# Side-chain swaps in a minibinder against a nucleotidyl transferase domain protein

Target, a polymerase nucleotidyl transferase domain-containing protein (possibly a single domain of it): MDQSKVEKAVREYREGLEKLFGDQLVGVTLYGSFARGEGREDSDIDVLCVLRGPFDYGEAVRRSSELTASLSLAYDVVLSRVFVSEADLKTRNLPFFMNVRREGVPA

Starting minibinder, 88 residues: MSKAERAFAKFFTAFDDFLDLPDDQLYANLLHIDKIYQRLVKIVLEEEDDDDDDDDEDKELLRRFKESRTKFRKLARKVIKKLKKELQ

Folding the sequences together gives this model.
Amino acid sequence: MDQSKVEKAVREYREGLEKLFGDQLVGVTLYGSFARGEGREDSDIDVLCVLRGPFDYGEAVRRSSELTASLSLAYDVVLSRVFVSEADLKTRNLPFFMNVRREGVPA
Amino acid sequence: MSKAERAFAKFFTAFDDFLDLPDDQLYANLLHIDKIYQRLVKIVLEEEDDDDDDDDEDKELLRRFKESRTKFRKLARKVIKKLKKELQ
């Protein structure tokens, strides 16, 4: 999957998430192999979905499931999503959050 | 068992069961295993934040998570390819 298709898929995903979550969506960040320029044909598109305030993780997953699956099908790729709160992203010092802060690409 | 160990067991059971499911519910079954996988993601992120875990248990947790992520990714890719062929 080439970089221009990755960018288009991530943009469409962000736009869909904006419709689902409205003002609760702070942003979408590309991370992982495509963000590092190391993506291959069989790589996932890894996205971090940042939400404002507390949320129920299972509900966020349920609300986004059809959007995620339909775009994965349309682009012939696995869209791999993780939800986090803006507060956790800013304050927690786990290797995952530190790596995303360093190398993530806002969409 | 810990919360993480139970979540891994549930994922691997669902993964093995998926291999025996009929293809006429492929999309719905993918959404189901995605939900189970995403619960595993949540639990791993919660336990990775535990400050008492700079030891071998955290390395094993991450290793098992990477294994489950790889299995899920390969399964999802195969399902997506099969669904696209059926729509042609």

Binder helix 2 lies across target Tyr57, Val61, Ala69, Arg81, Val82 and Phe96, and the loop after it reaches target Leu94. Binder helix 3 covers a hydrophobic patch at target Leu73 and Val78, bordered by the acidic Asp42, Asp44 and Asp76.

Nothing here is measured; every structure and effect is a prediction. Each variant is built on and compared with the parent sequence, the best design so far.

## Helix 2 and helix 3

With Lys42Trp+Leu83Tyr in place, predicted binding falls. Trp42 rests against target Tyr57 as the lysine does, and Tyr83 keeps the leucine's contact with target Leu73. The partners are unchanged, so they do not explain the loss.

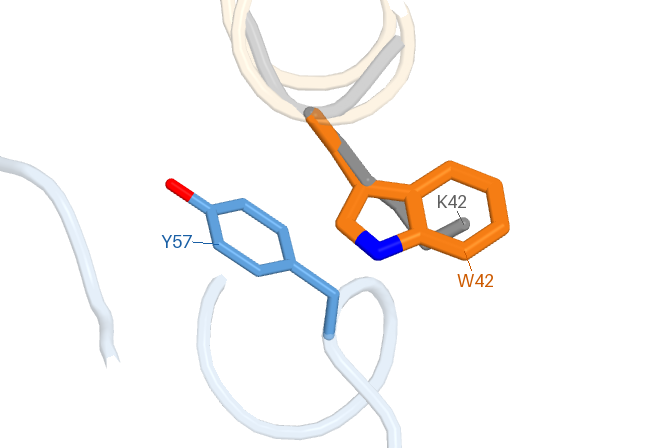
Lys42Trp beside target Tyr57, with the old side chain gray, the new one orange and target residues blue. Only one of the repeated predictions is pictured each time, with dashes for its possible hydrogen bonds; the text counts only contacts that most of the models share.

Lys42Arg+Arg73Pro is worth a look, because it severely impairs modelled binding. In the parent, Lys42 touches target Tyr57 and Arg73 forms a salt bridge with target Asp44, but the variant has no reliable placement. Proline removes that charge and probably disrupts helix 3, though neither swap is tested alone.

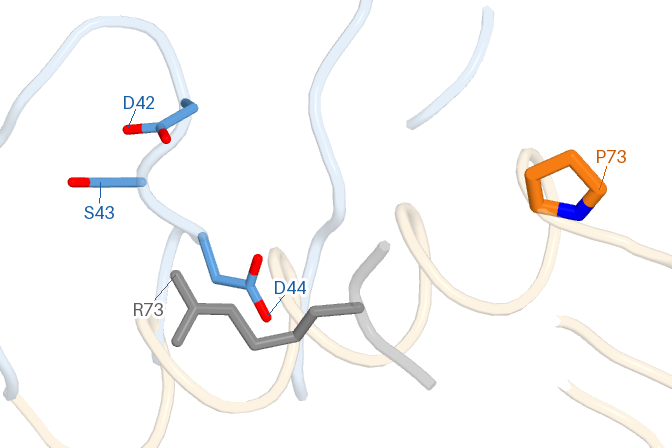
Arg73Pro, laid onto the parent's pose, near target Asp42, Ser43 and Asp44.

When Asp34Lys is applied, binding is expected to weaken greatly. Asp34 on helix 2 pairs with target Arg81, and with lysine there the binder's position becomes uncertain. The likely cause is an attraction turned into a repulsion.

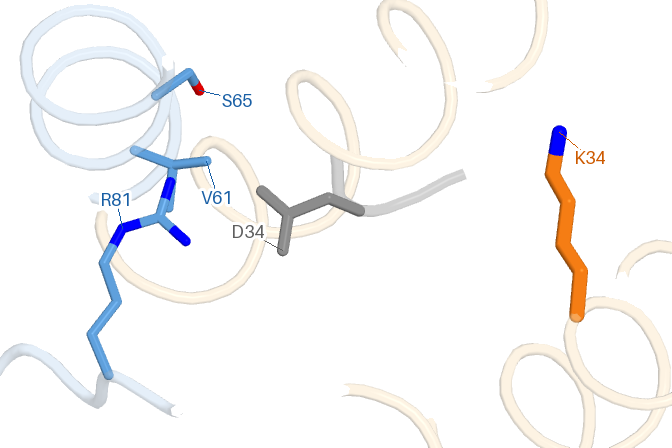
Asp34Lys, laid onto the parent's pose, near target Val61, Ser65 and Arg81.

With Lys84Arg in place, predicted binding rises sharply. Near the end of helix 3, the lysine lies against target Leu73 and Asp76 and hydrogen-bonds to the Leu73 backbone. Arginine keeps all this, adding a hydrogen bond to the target's Ala74 backbone and a salt bridge with Asp76. Its broad guanidinium group probably suits this cluster of oxygen atoms. This variant becomes the parent sequence.

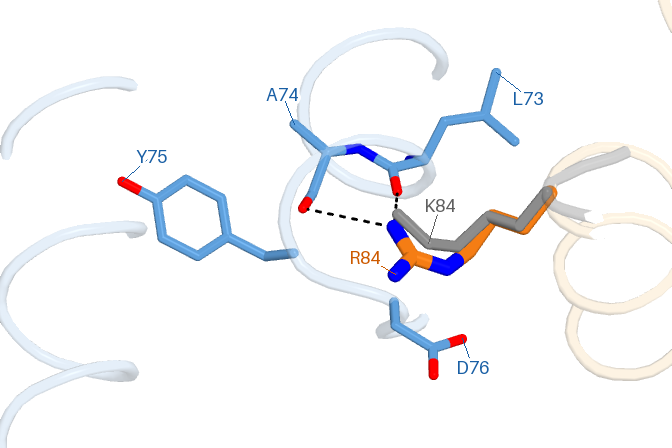
Lys84Arg with target Leu73, Ala74, Tyr75 and Asp76.

## Helix 3 and the acidic loop

Glu48Ala+Arg73Lys deserves a look, because it improves computed binding. In the loop, Ala48 retains the glutamate's contact with target Leu94 and its backbone hydrogen bond to target Arg92. Lys73 keeps the salt bridges to target Asp44 and Asp46 but gives up a hydrogen bond to target Ser80. Elsewhere, binder Tyr27 gains a hydrogen bond to target Glu66, and binder Asp50 settles against target Arg92. The benefit may therefore be indirect, and it cannot be assigned to either swap. Both enter the parent sequence.

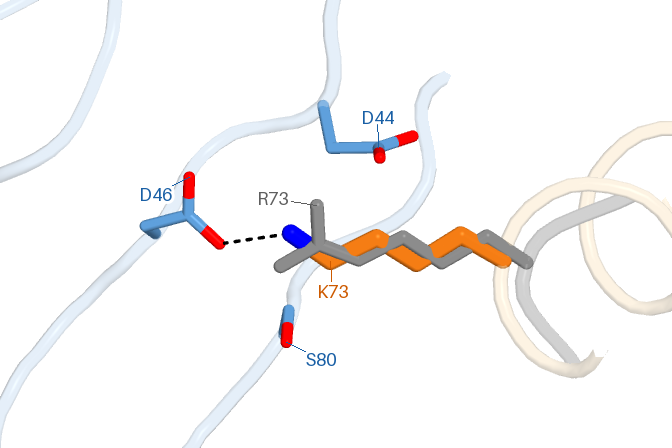
Arg73Lys with target Asp44, Asp46 and Ser80.

When Ala76Ile+Arg84Pro is applied, binding is predicted to weaken greatly. Ile76 still touches target Val78, but Pro84 loses the arginine's hold on target Leu73, Ala74 and Asp76. Binder Tyr27 also leaves target Glu66. Proline, which cannot donate hydrogen bonds and fits helices poorly, is the likelier cause, though isoleucine may contribute.

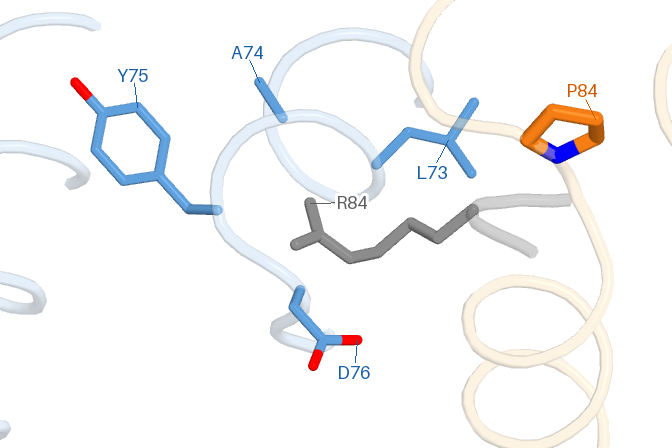
Arg84Pro with target Leu73, Ala74, Tyr75 and Asp76.

With Ile80Glu+Arg84Glu in place, modelled binding falls steeply. The parent's Ile80 nestles among target Ser72, Leu73, Asp76 and Val78. The variant docks differently, with Glu80 hydrogen-bonded to the backbone of target Tyr57 and Gly58, close to the like-charged target Asp56. Glu84 has no lasting partner. The original patch, hydrophobic with an acidic rim, probably disfavors the added negative charge.

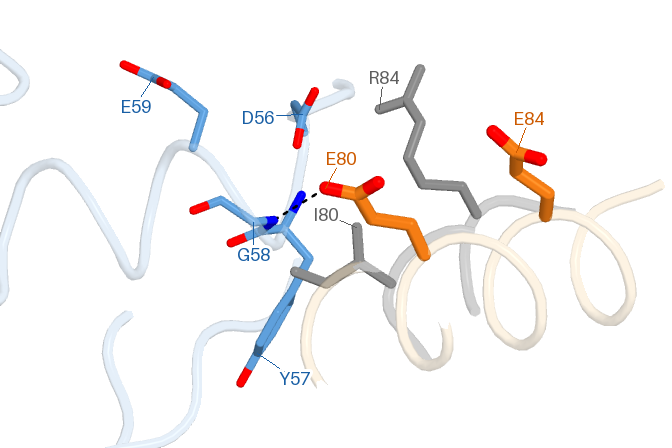
Ile80Glu+Arg84Glu, with the old binder laid onto the new pose, near target Asp56, Tyr57, Gly58 and Glu59.

Lys59Gln is worth noting, because it leaves predicted binding about where it is. Neither side chain engages the target steadily from this part of helix 3, which plausibly explains the indifference. The parent keeps Lys59.

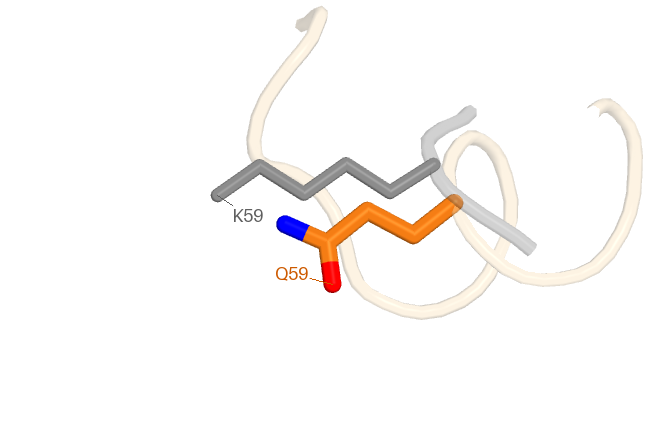
Lys59Gln, with no target residue close enough to draw.

When Glu5Asp+Asp50Lys is applied, binding is expected to persist roughly unchanged. Position 5, on helix 1, has no stable target contact in either form. Lys50 loses the aspartate's salt bridge to target Arg92, and the backbone bond from binder Ala48 goes too. Binder Asp49 pairs with that arginine instead and may compensate. Neither swap is kept.

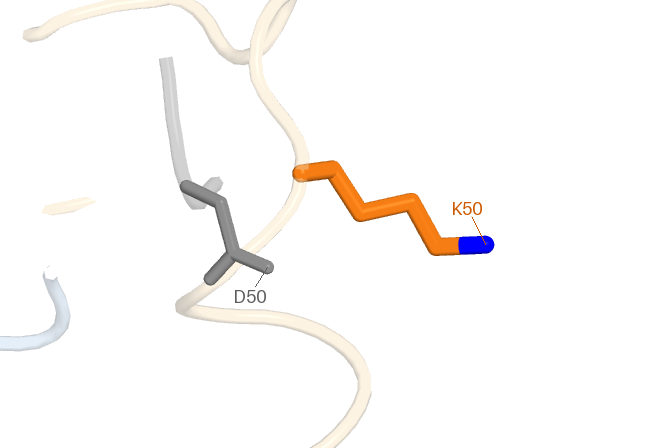
Asp50Lys, with the old binder laid onto the new pose and no target residue close enough to draw.

With Asp50Glu+Lys73Ala in place, computed binding falls. The loop responds as in the previous variant: binder position 50 and the Ala48 backbone release target Arg92, and binder Asp49 takes over. Ala73, however, only grazes target Asp44 and Val78, and the lysine's salt bridges are gone. The comparison suggests, without isolating it, that the charge at binder position 73 matters.

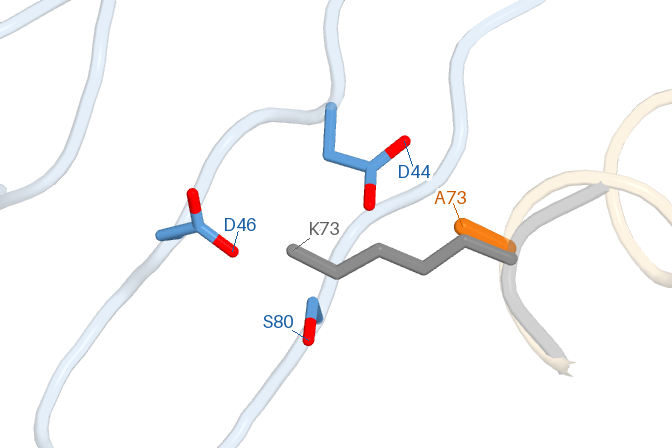
Lys73Ala with target Asp44, Asp46 and Ser80.

## The helical faces and the loop between them

Arg77Trp+Ile80Thr merits a look, because it strongly impairs predicted binding. Trp77 spreads over more of the target and keeps the arginine's hydrogen bond to the target's Asp42 backbone, but loses the one to Ser43. Thr80 only brushes the patch that isoleucine fills, and binder Tyr27 slips off target Leu73. The wider aromatic contact apparently cannot offset the lost charge, the lost hydrophobic packing, or both.

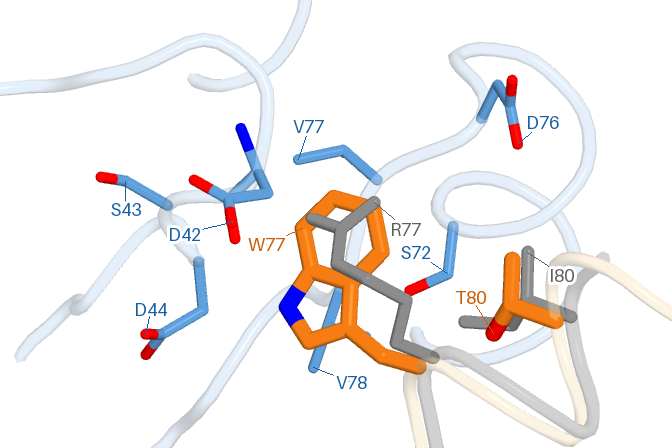
Arg77Trp+Ile80Thr with target Asp42, Ser43, Asp44, Ser72, Asp76, Val77 and Val78.

When Val41Thr is applied, modelled binding holds about steady. Threonine has nearly the shape of valine and meets target Val82 from the same spot on helix 2, which seems to be enough. Val41 stays in the parent.

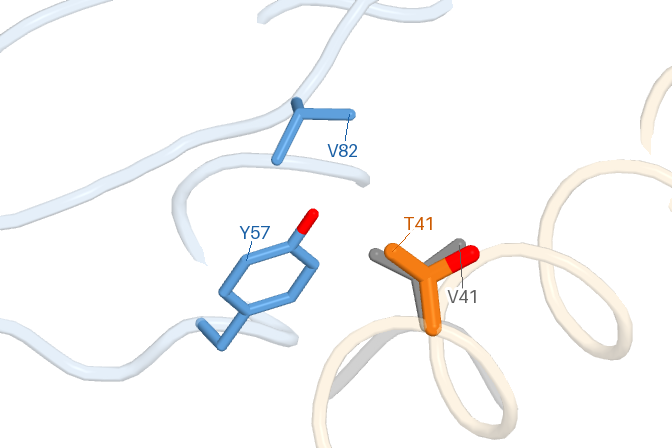
Val41Thr with target Tyr57 and Val82.

With Lys73Ser+Ile80Ser in place, predicted binding drops sharply. No dependable docking emerges. The small, polar serines presumably replace neither the lysine's pairing with target Asp44 and Asp46 nor the isoleucine's cover of target Leu73 and Val78.

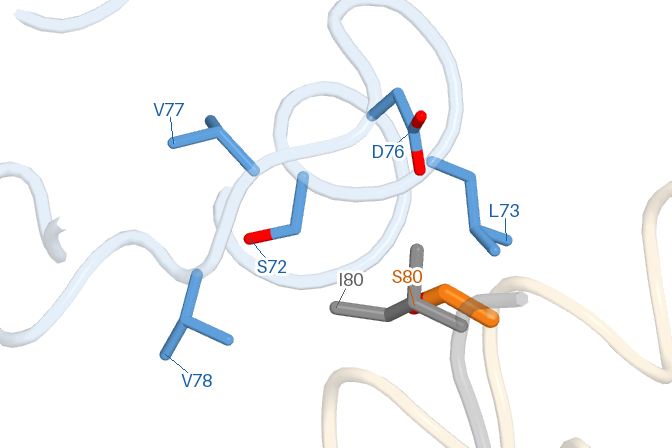
Ile80Ser with target Ser72, Leu73, Asp76, Val77 and Val78.

Leu31Val+Ala48Ile is worth a look, because it greatly impairs computed binding. Leu31 on helix 2 reaches target Ser65, whereas Val31 makes no lasting contact. Ile48 keeps the alanine's interactions with target Arg92 and Leu94. Valine's shorter reach and weaker helix preference may play a part, but the contacts hardly account for so large a loss.

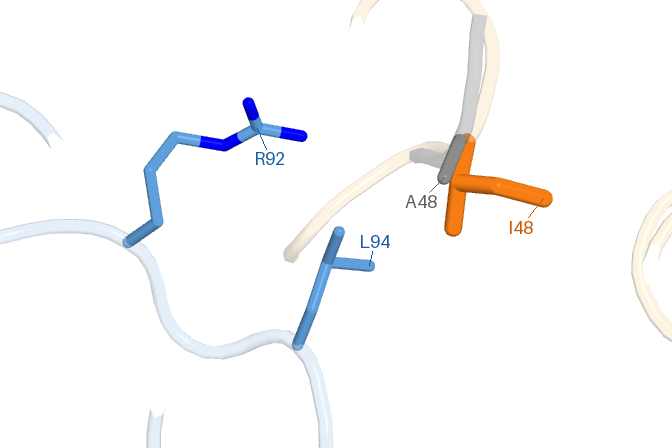
Ala48Ile with target Arg92 and Leu94.

When Leu45Ala+Arg77Gln is applied, binding is expected to weaken severely. Leu45 rests on target Phe97 and bonds through its backbone to target Arg92; alanine does neither. Gln77 loses the hydrogen bonds to the backbone of target Asp42 and Ser43 and only skims the surface. Binder Ala48 and Asp50 also shed contacts, while binder Asp49 finds target Arg92 and binder Phe65 meets target Phe96. Either swap could be responsible.

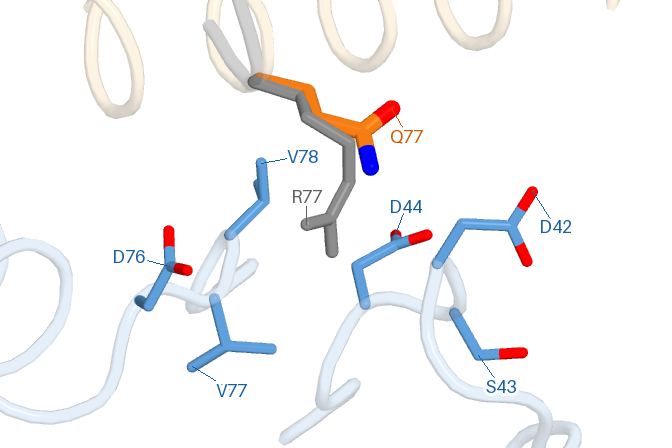
Arg77Gln with target Asp42, Ser43, Asp44, Asp76, Val77 and Val78.

## Helix 2 beside the target's aromatic residues

With Leu45His in place, predicted binding stays about level. Histidine preserves the backbone hydrogen bond to target Arg92 and leans on target Phe96 in place of Phe97. Its ring seems an adequate substitute here, but the parent retains Leu45.

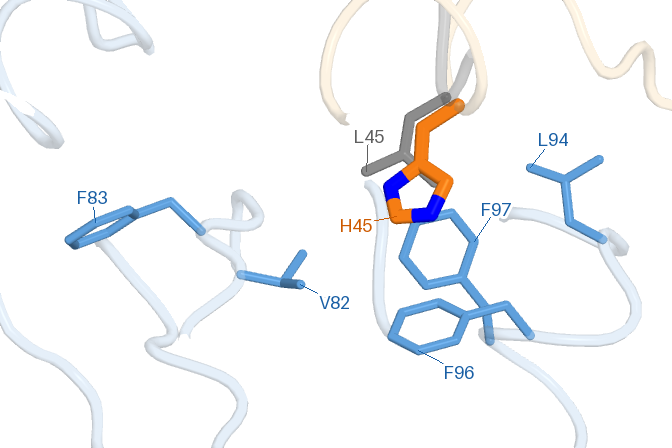
Leu45His with target Val82, Phe83, Leu94, Phe96 and Phe97.

Val41Ile is worth noting, because it hardly moves modelled binding. Both side chains sit against target Val82, and the extra carbon finds no new partner. The swap is not carried forward.

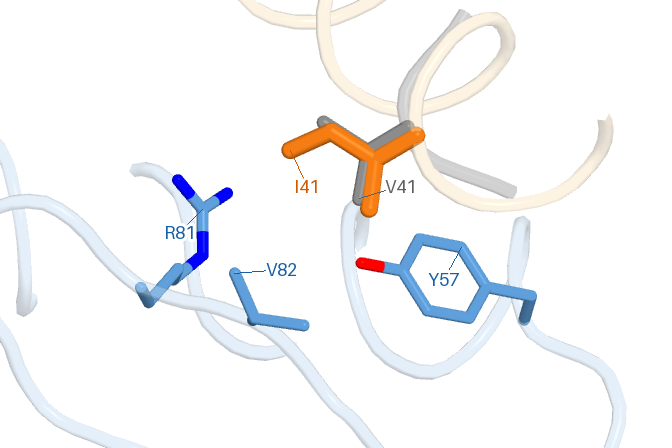
Val41Ile with target Tyr57, Arg81 and Val82.

When Lys42Glu+Asp49Lys is applied, binding is predicted to strengthen. Glu42 lies on target Tyr57 as the lysine does, and position 49 only grazes target Leu94 before and after. These contacts do not explain the gain, which might come from longer-range electrostatics or a changed charge balance within the binder. Both swaps are kept.

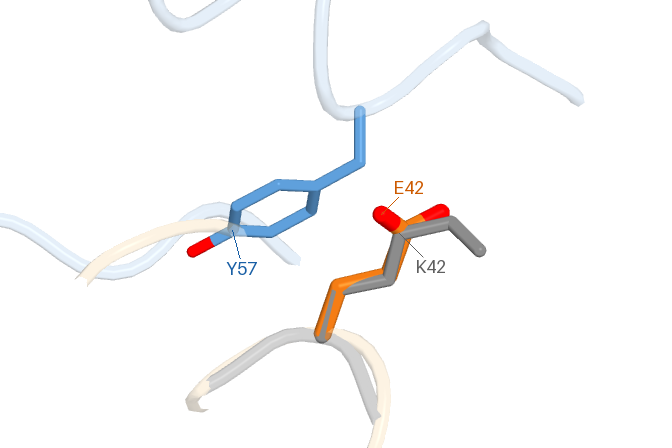
Lys42Glu beside target Tyr57.

## The whole interface

The best design carries Lys42Glu+Glu48Ala+Asp49Lys+Arg73Lys+Lys84Arg. Its predicted binding is far better than the starting design's, and its interface is modelled with confidence.

Final sequence: MSKAERAFAKFFTAFDDFLDLPDDQLYANLLHIDKIYQRLVEIVLEEAKDDDDDDDEDKELLRRFKESRTKFKKLARKVIKKLRKELQ

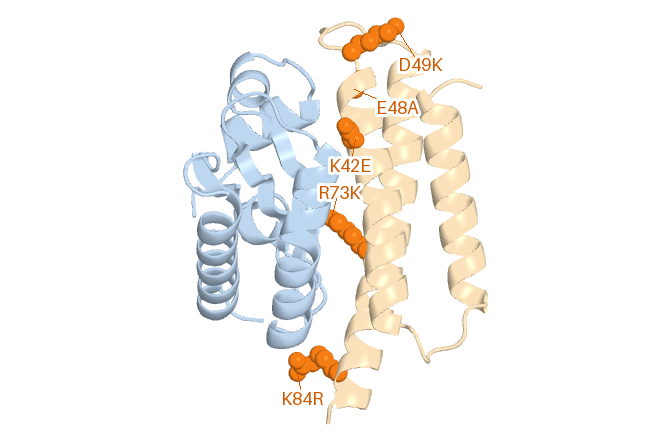
The final complex, with the target pale blue, the binder pale orange and side chains that differ from the start as orange spheres.

On binder helix 3, the predictions favor a hydrophobic center flanked by positive charge. Ala76, Ile80 and Leu83 cover the patch at target Leu73 and Val78. Lys73 pairs with target Asp44 and Asp46, and Arg77 bonds to the target backbone at Asp42 and Ser43. In the final model, Arg69 and Lys81 also bridge to target Asp46 and Asp76, respectively. Arginine at binder position 84 gives the only gain traceable to a single swap.

On binder helix 2, they favor an acid at position 34, facing target Arg81. Tyr27 and Gln38 supply packing and hydrogen bonds, although neither is varied. Position 41 accepts valine, threonine or isoleucine, and position 45 leucine or histidine. Glu42, Ala48 and Lys49 are supported only as members of paired swaps, and target Arg92 seems content with a binder aspartate at either 49 or 50.

The predictions argue against lysine at binder position 34. With the caution that paired swaps require, they also disfavor proline in helix 3, polar or acidic replacements for Ile80, loss of positive charge at 73, 77 or 84, shorter side chains at 31 or 45, isoleucine at 48, and large aromatics at 42 and 83 together.